# Editing a minibinder against a C-type cytochrome

The target is a C-type cytochrome from Phnomibacter ginsenosidimutans.

Target sequence: MAGAKTANDAGKQLFFNRCASCHMVNKDLTGPALKGVESRWPDQQKLYGFIRNSDSVIQRDAYARQLWLDYNQTAMLPHPDLTDEQIRSILDYIQSVSE

Starting binder sequence: ERPPTEREKRRQRRALLEAILRRAERFGAVYASAASAEEAEREFRALMREIIGEAGGDRRLRAFLRRELDRLLELWLEQIREIVEWERRRRQ

Computed backbone of the complex, before any changes:
Amino acid sequence: MAGAKTANDAGKQLFFNRCASCHMVNKDLTGPALKGVESRWPDQQKLYGFIRNSDSVIQRDAYARQLWLDYNQTAMLPHPDLTDEQIRSILDYIQSVSE
Amino acid sequence: ERPPTEREKRRQRRALLEAILRRAERFGAVYASAASAEEAEREFRALMREIIGEAGGDRRLRAFLRRELDRLLELWLEQIREIVEWERRRRQ
């Protein structure tokens, strides 16, 4: 059973700065709820690529293409500057607040 | 009154999403700096007025944006309350 520890500050800050206008962790907003996002993607590197540049992944991946179609054929804002460590911290935050 | 076509629905939702995305940094700043839900609401409403204003004379788009942004505001403020409470507890 996970403890009551908070997510690391960097991941939480990045989530609210980059994701929260369109996503919540446990509810849909303009984009889908992000709880369980890691398990929905078959490949972690593909998920990281999608976060950095969804357009490139949409052209190659059936799951990403379906998301694009479901969300009005609008790609997510690109985040090409995010490092693997920064993305990991965002995902750790998401997991820590997932219900 | 005539319901929107599927093409019109997509256009309206795309317009909303793109308007939010163009302002992503400012939305993030509200989350980063708000001390209260009341302060955040004021900031979010300023962004909403800009978005609705971009629709100009397109009455149907403006009505859609007002409705959808009011719904989104409730959810944005829910997230604000969570982060404000988290910051308060961290200081203890």

Every structure and binding outcome here is computed, with no measurement behind it.

## Step 1: p.Ala32Arg

Q: Binder Ala32, in helix 1, only grazes target Asn17. What does arginine do here?

A: By the model, the design is more likely to bind than the starting binder. Arg32 packs against target Asn17, probably because its longer side chain spans a gap that alanine leaves. This design becomes the baseline, the best so far, on which further edits are made.

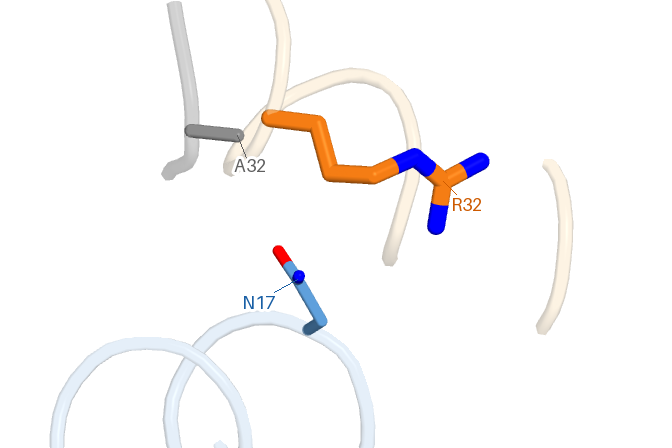
Close-up of p.Ala32Arg beside target Asn17, with the old side chain gray, the new one orange and the target blue. Each close-up shows one of several predicted models, with close polar atoms joined by dashes; the description keeps to bonds found in a majority of the models.

## Step 2: p.Gln79Phe, p.Trp86Lys, p.Gln92Met

Q: In binder helix 3, Gln79 lies against target Phe16 and Met24 and hydrogen-bonds to the Ala20 backbone. Binder Trp86 covers target Asp9, Lys12 and Gln13, while binder Gln92, in a loop, has no lasting contact. What follows from replacing all three?

A: Binding becomes far less likely, by the model, and the baseline stays. No reliable complex is predicted. Losing the hydrogen bond or tryptophan's broad ring could be responsible, but the edits cannot be separated.

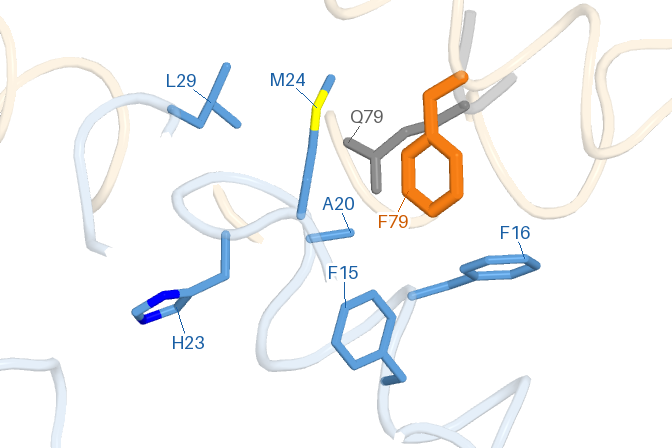
The p.Gln79Phe edit among target Phe16, Ala20 and Met24.

## Step 3: p.Arg32His, p.Gln79Met

Q: Binder Arg32 rests on target Asn17, and binder Gln79 meets target Phe16, Ala20 and Met24. How do histidine and methionine compare?

A: This design is less likely to bind, by the model, and is dropped. His32 touches target Gln13 instead, and Met79 keeps only target Met24. Helix 1 gains contacts elsewhere, but binder Trp76 loses its bond to the target Ser21 backbone. Methionine cannot reproduce glutamine's hydrogen bond, which may explain part of the decline.

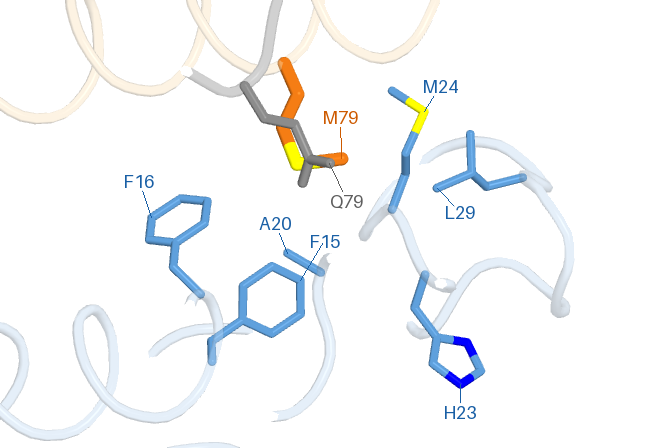
The p.Gln79Met edit near target Phe16, Ala20 and Met24.

## Step 4: p.Glu1Arg, p.Leu21Arg

Q: Binder Glu1, in a loop, has no stable target partner. Leu21, in helix 1, brushes target Cys22, Thr74, Ala75 and Leu77. What if both become arginine?

A: The modelled likelihood of binding is about the same, so neither edit is kept. Arg21 hydrogen-bonds to the target Ala75 backbone and leans on Leu77, while binder Arg1 finds no partner. The cost of partly burying a charge may offset the new contacts.

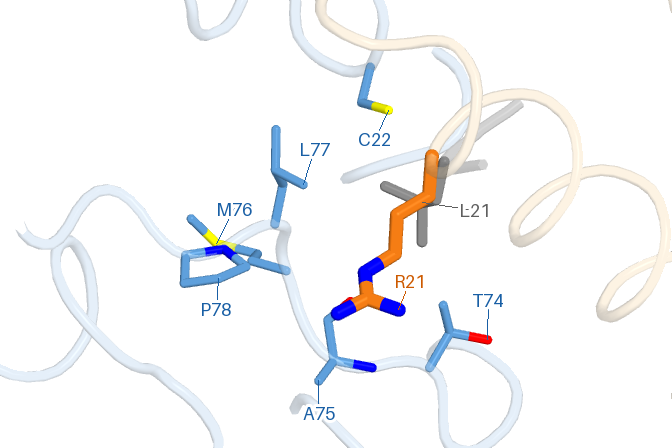
The p.Leu21Arg edit beside target Cys22, Ala75 and Leu77.

## Step 5: p.Arg91Ala

Q: Binder Arg91, at the end of helix 3, makes no persistent target contact. What does trimming it to alanine do?

A: The design is about as likely to bind, by the model, and the baseline stands. Ala91 makes no lasting contact either, suggesting that this position lies outside the interface.

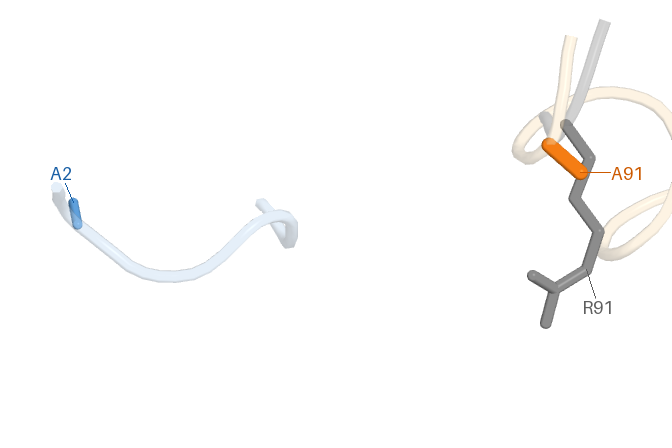
The p.Arg91Ala edit, shown with target Ala2.

## Step 6: p.Gln79Arg

Q: Binder Gln79 bonds to the target Ala20 backbone beside Phe16 and Met24. How does arginine, another hydrogen-bond donor, fare?

A: The model makes binding far less likely, and the edit is discarded. The binder cannot be placed with confidence. A plausible reading is that this partly hydrophobic site suits a neutral amide much better than a longer, charged group.

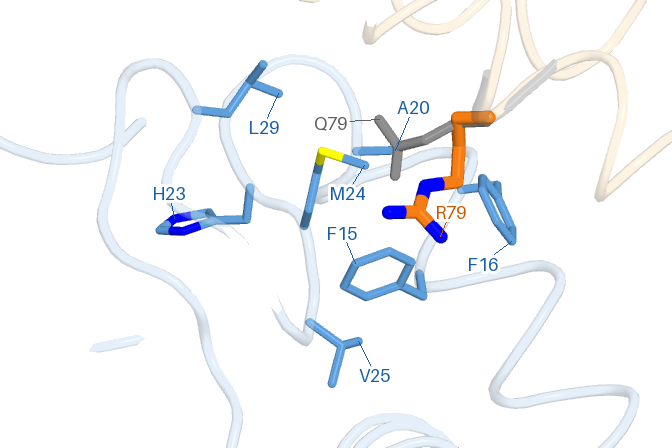
The p.Gln79Arg variant laid onto the baseline's pose, near target Phe16, Ala20 and Met24.

## Step 7: p.Arg14Gln

Q: Binder Arg14, in helix 1, skims target Asn72, Gln73 and Thr74. What happens with uncharged glutamine?

A: Predicted binding is essentially unchanged, and the baseline keeps arginine. Gln14 touches the same residues just as lightly, so the charge seems to matter little.

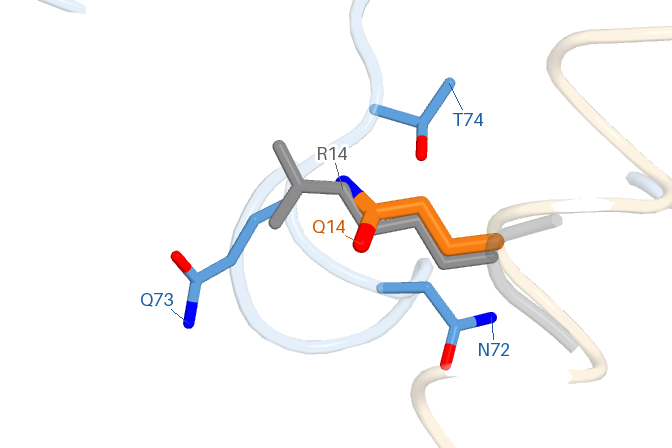
The p.Arg14Gln edit beside target Asn72, Gln73 and Thr74.

## Step 8: p.Arg32Tyr, p.Leu75Thr

Q: Binder Arg32 contacts target Asn17, and Leu75, in helix 3, sits against target Met24 and Leu29. What comes of tyrosine and threonine in their places?

A: The pair is far less likely to bind, by the model, and is set aside. There is no dependable pose to inspect. Small, polar threonine may cover the hydrophobic patch poorly, though tyrosine could also contribute.

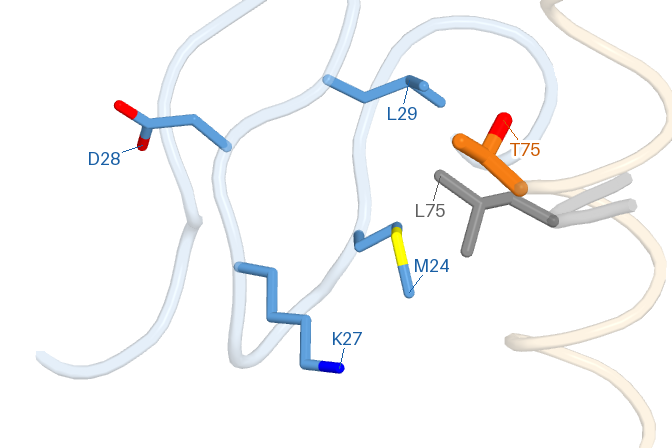
The p.Leu75Thr edit near target Met24 and Leu29.

## Step 9: p.Ile83Tyr

Q: Binder Ile83, in helix 3, touches target Lys12 and Phe16. What is the effect of an aromatic side chain?

A: Binding is more likely, by the model, and Tyr83 joins Arg32 in the baseline. The tyrosine rests against target Phe16. Farther along the helix, binder Glu87 gains a hydrogen bond to target Gln13, and binder Arg90 reaches target Asp9. Both ring packing and these neighbouring contacts may help.

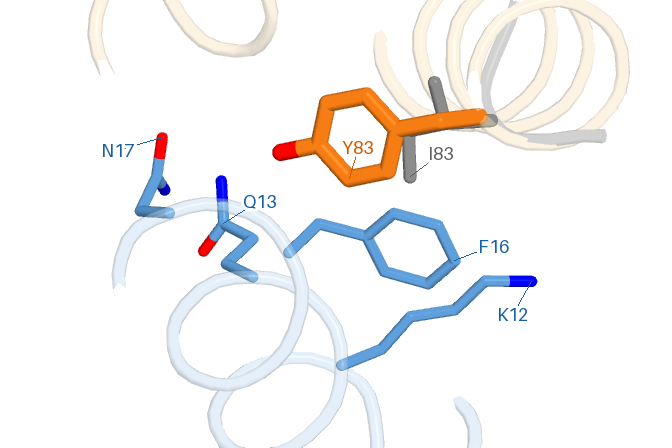
The p.Ile83Tyr edit among target Lys12, Gln13 and Phe16.

## Step 10: p.Leu17Phe, p.Trp86Met

Q: Binder Leu17, in helix 1, lies against target Thr30, Asn72 and Thr74, and binder Trp86 spans target Asp9, Lys12 and Gln13. What if the first gains a ring and the second loses its rings?

A: By the model, the design is far less likely to bind, so the baseline holds. Phe17 trades target Asn72 for Cys22, Met86 retains only target Lys12, and binder Ala24 loses its packing against target Leu77. Reduced coverage of the target helix is a possible cause, as is phenylalanine's bulk.

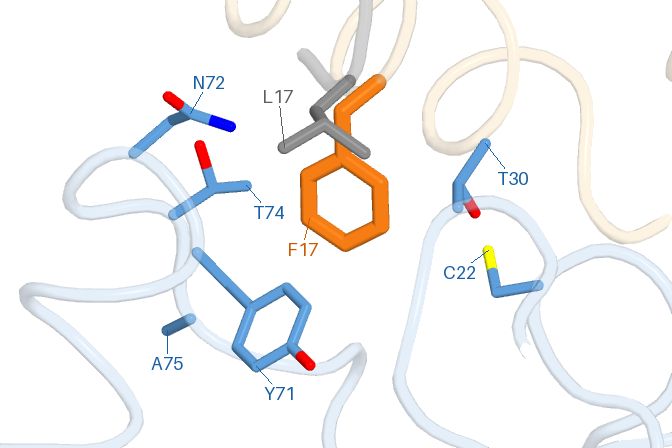
The p.Leu17Phe edit near target Cys22, Thr30, Asn72 and Thr74.

## Step 11: p.Glu78Asn, p.Gln79Phe, p.Trp86Lys

Q: In helix 3, binder Glu78 forms a salt bridge with target Lys27. Binder Gln79 meets target Phe16, Ala20 and Met24, and binder Trp86 meets target Asp9, Lys12 and Gln13. How does this combination do?

A: It is far less likely to bind, by the model, and none of it is kept. No trustworthy pose emerges. The edits shared with step 2 suggest a common cause, leaving the salt bridge's role unresolved.

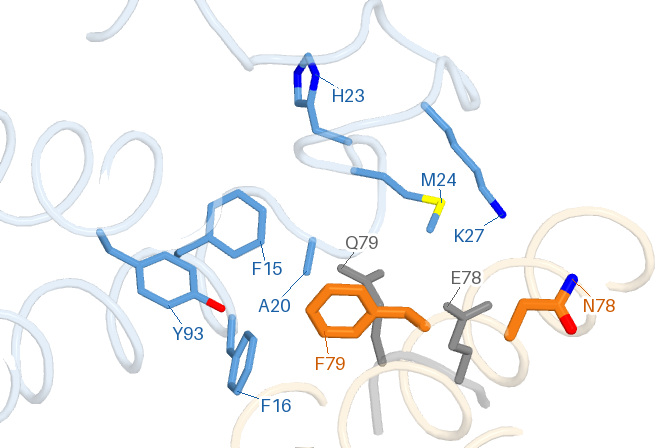
The p.Gln79Phe and p.Glu78Asn edits with target Phe16, Ala20, Met24 and Lys27.

## Step 12: p.Glu87Asp, p.Arg90Phe

Q: Late in helix 3, binder Glu87 hydrogen-bonds to target Gln13, and binder Arg90 touches target Asp9. What do aspartate and phenylalanine change?

A: They make binding less likely, by the model, and are not retained. The shorter Asp87 loses steady contact, while Phe90 still lies against target Asp9. The lost bond may matter, or the missing positive charge beside an acidic residue.

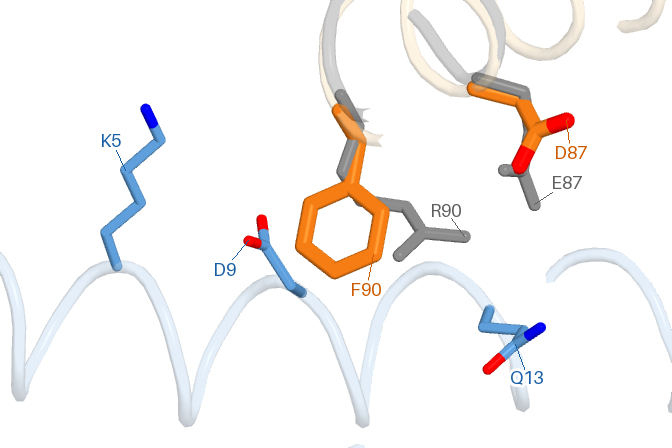
The p.Arg90Phe and p.Glu87Asp edits with target Lys5, Asp9 and Gln13.

## Step 13: p.Arg14Gln, p.Leu75Ile

Q: Binder Arg14 lightly touches target Asn72, Gln73 and Thr74, and binder Leu75 covers target Met24 and Leu29. How do glutamine and isoleucine fare together?

A: The model finds binding about equally likely, and the baseline remains. Gln14 keeps the faint contacts, but Ile75 holds only target Leu29. Binder Glu78 loses its bridge to target Lys27, and binder Gln79 its packing against target Met24. These losses cost surprisingly little, perhaps because position 75 stays hydrophobic.

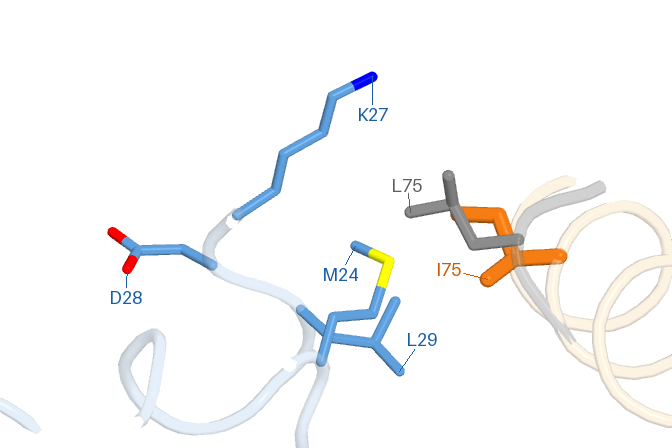
The p.Leu75Ile edit near target Met24, Lys27 and Leu29.

## Step 14: p.Leu17Gln

Q: Binder Leu17 sits against target Thr30, Asn72 and Thr74. What does a polar amide do there?

A: The chance of binding hardly moves, by the model, so the baseline keeps leucine. Gln17 hydrogen-bonds to target Asn72, Thr74 and the Thr30 backbone. These bonds may only repay the cost of taking polar groups out of water.

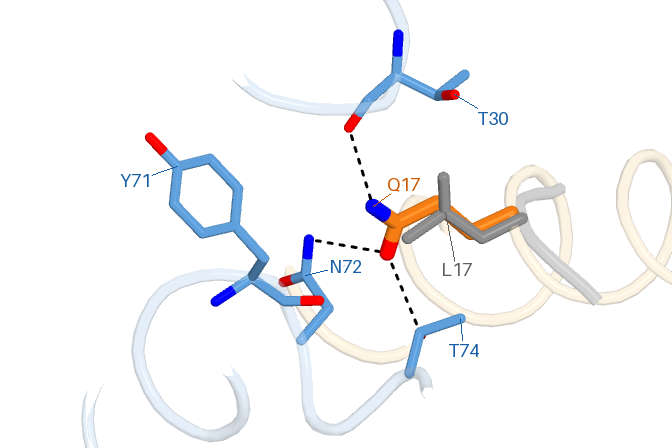
The p.Leu17Gln edit among target Thr30, Asn72 and Thr74.

## Step 15: p.Leu21Ile, p.Tyr83Ile

Q: Binder Leu21 grazes target Cys22, Thr74, Ala75 and Leu77, and binder Tyr83 rests on target Phe16. What if both become isoleucine?

A: The design is about as likely to bind as the baseline, by the model, and is not adopted. Ile21 packs against target Leu77, Ile83 touches target Lys12 and Phe16, and binder Glu82 bonds to target Tyr93. The contacts that binder Glu87 and Arg90 gain in step 9 disappear, so gains and losses may cancel.

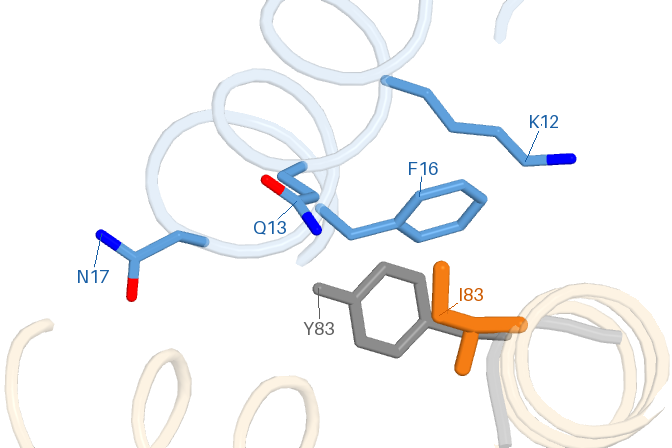
The p.Tyr83Ile edit beside target Lys12 and Phe16.

## Step 16: p.Leu17Gln, p.Leu21Ile

Q: Binder Leu17 contacts target Thr30, Asn72 and Thr74. One turn along, Leu21 brushes target Cys22, Thr74, Ala75 and Leu77. What results from editing both?

A: Together they make binding more likely, by the model, and both enter the baseline. Gln17 forms the hydrogen bonds seen in step 14, and Ile21 settles against target Leu77. Binder Leu16 and Ile20 also reach target Thr30 and Ser21, respectively. Since Gln17 alone is neutral, Ile21 appears to help in this setting, possibly by seating helix 1 more closely.

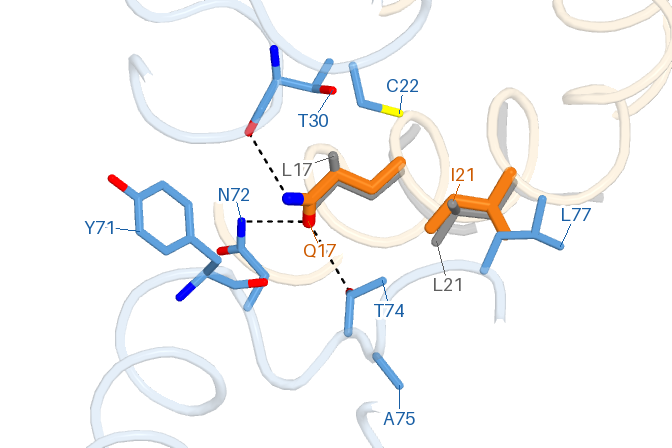
The p.Leu17Gln and p.Leu21Ile edits with target Thr30, Asn72, Thr74 and Leu77.

## Step 17: p.Ala24Gly, p.Ile80Ala, p.Glu87Lys

Q: Binder Ala24, in helix 1, touches target Leu77. In helix 3, Ile80 has no stable target contact, and Glu87 bonds to target Gln13. What do two smaller residues and a charge reversal do?

A: By the model, the design is more likely to bind, and all three edits are kept. Gly24 only skims target Leu77, and binder Ala80 and Lys87 have no lasting target partners. Binder Leu16 and Gln17 lose their packing and hydrogen bond with target Thr30. However, binder Trp76 now packs against target Leu29, binder Glu78 meets target Met24, and binder Arg90 forms a salt bridge with target Asp9. The edited residues' own contacts do not explain the gain. The helices may shift slightly, but no single edit can take the credit.

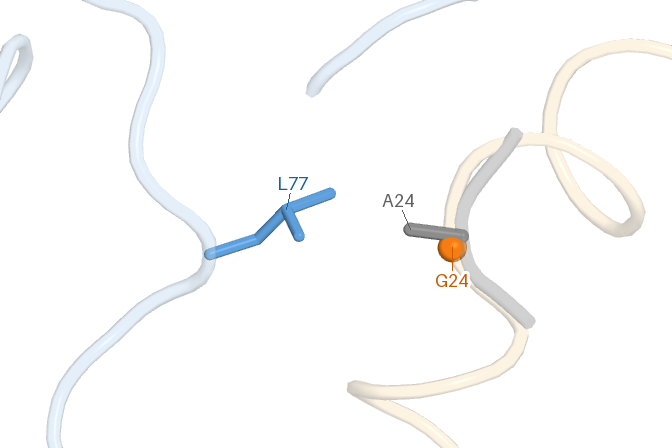
The p.Ala24Gly edit beside target Leu77.

## The resulting design

The step 17 design is the best overall and, by the model, is far more likely to bind than the start, with a confidently predicted interface. It carries p.Leu17Gln, p.Leu21Ile, p.Ala24Gly, p.Ala32Arg, p.Ile80Ala, p.Ile83Tyr and p.Glu87Lys.

Final binder sequence: ERPPTEREKRRQRRALQEAIIRRGERFGAVYRSAASAEEAEREFRALMREIIGEAGGDRRLRAFLRRELDRLLELWLEQAREYVEWKRRRRQ

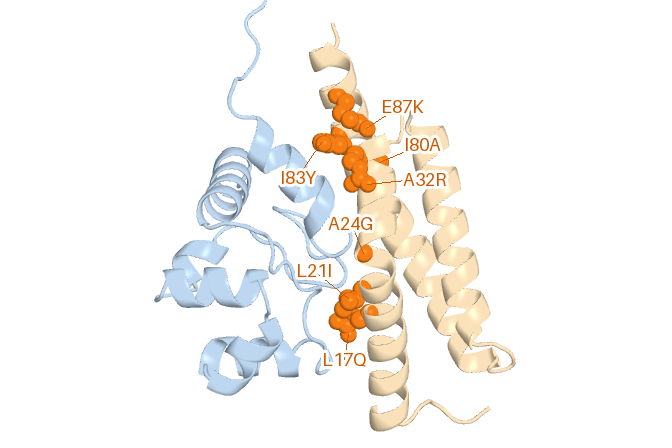
The whole final complex, with the target pale blue, the binder pale orange and side chains that differ from the start as orange spheres.

## What this target wants from a binder

On binder helix 3, the predictions favor glutamine at 79, bonding to the target Ala20 backbone, and tyrosine at 83, against target Phe16. Evidence from combined edits also points to leucine or isoleucine at 75 over target Leu29, tryptophan at 86 across target Asp9, Lys12 and Gln13, and arginine at 90 beside target Asp9.

On helix 1, they favor arginine at 32, reaching target Asn17, and glutamine at 17, bonding to target Asn72 and Thr74, when paired with isoleucine at 21 against target Leu77. Binder Tyr31 and Trp76 bond to the target backbone at Ala20 and Ser21, and binder Phe27 and Leu72 add packing, though no edit tests these four.

The clearest thing to avoid is replacing binder Gln79, since every design that does so is predicted less likely to bind. Designs that lose Trp86 or carry Thr75 or Phe17 also fare poorly, always alongside other edits. Binder positions 1, 14 and 91 tolerate the changes tried, and extra hydrogen bonds alone do not guarantee better predicted binding.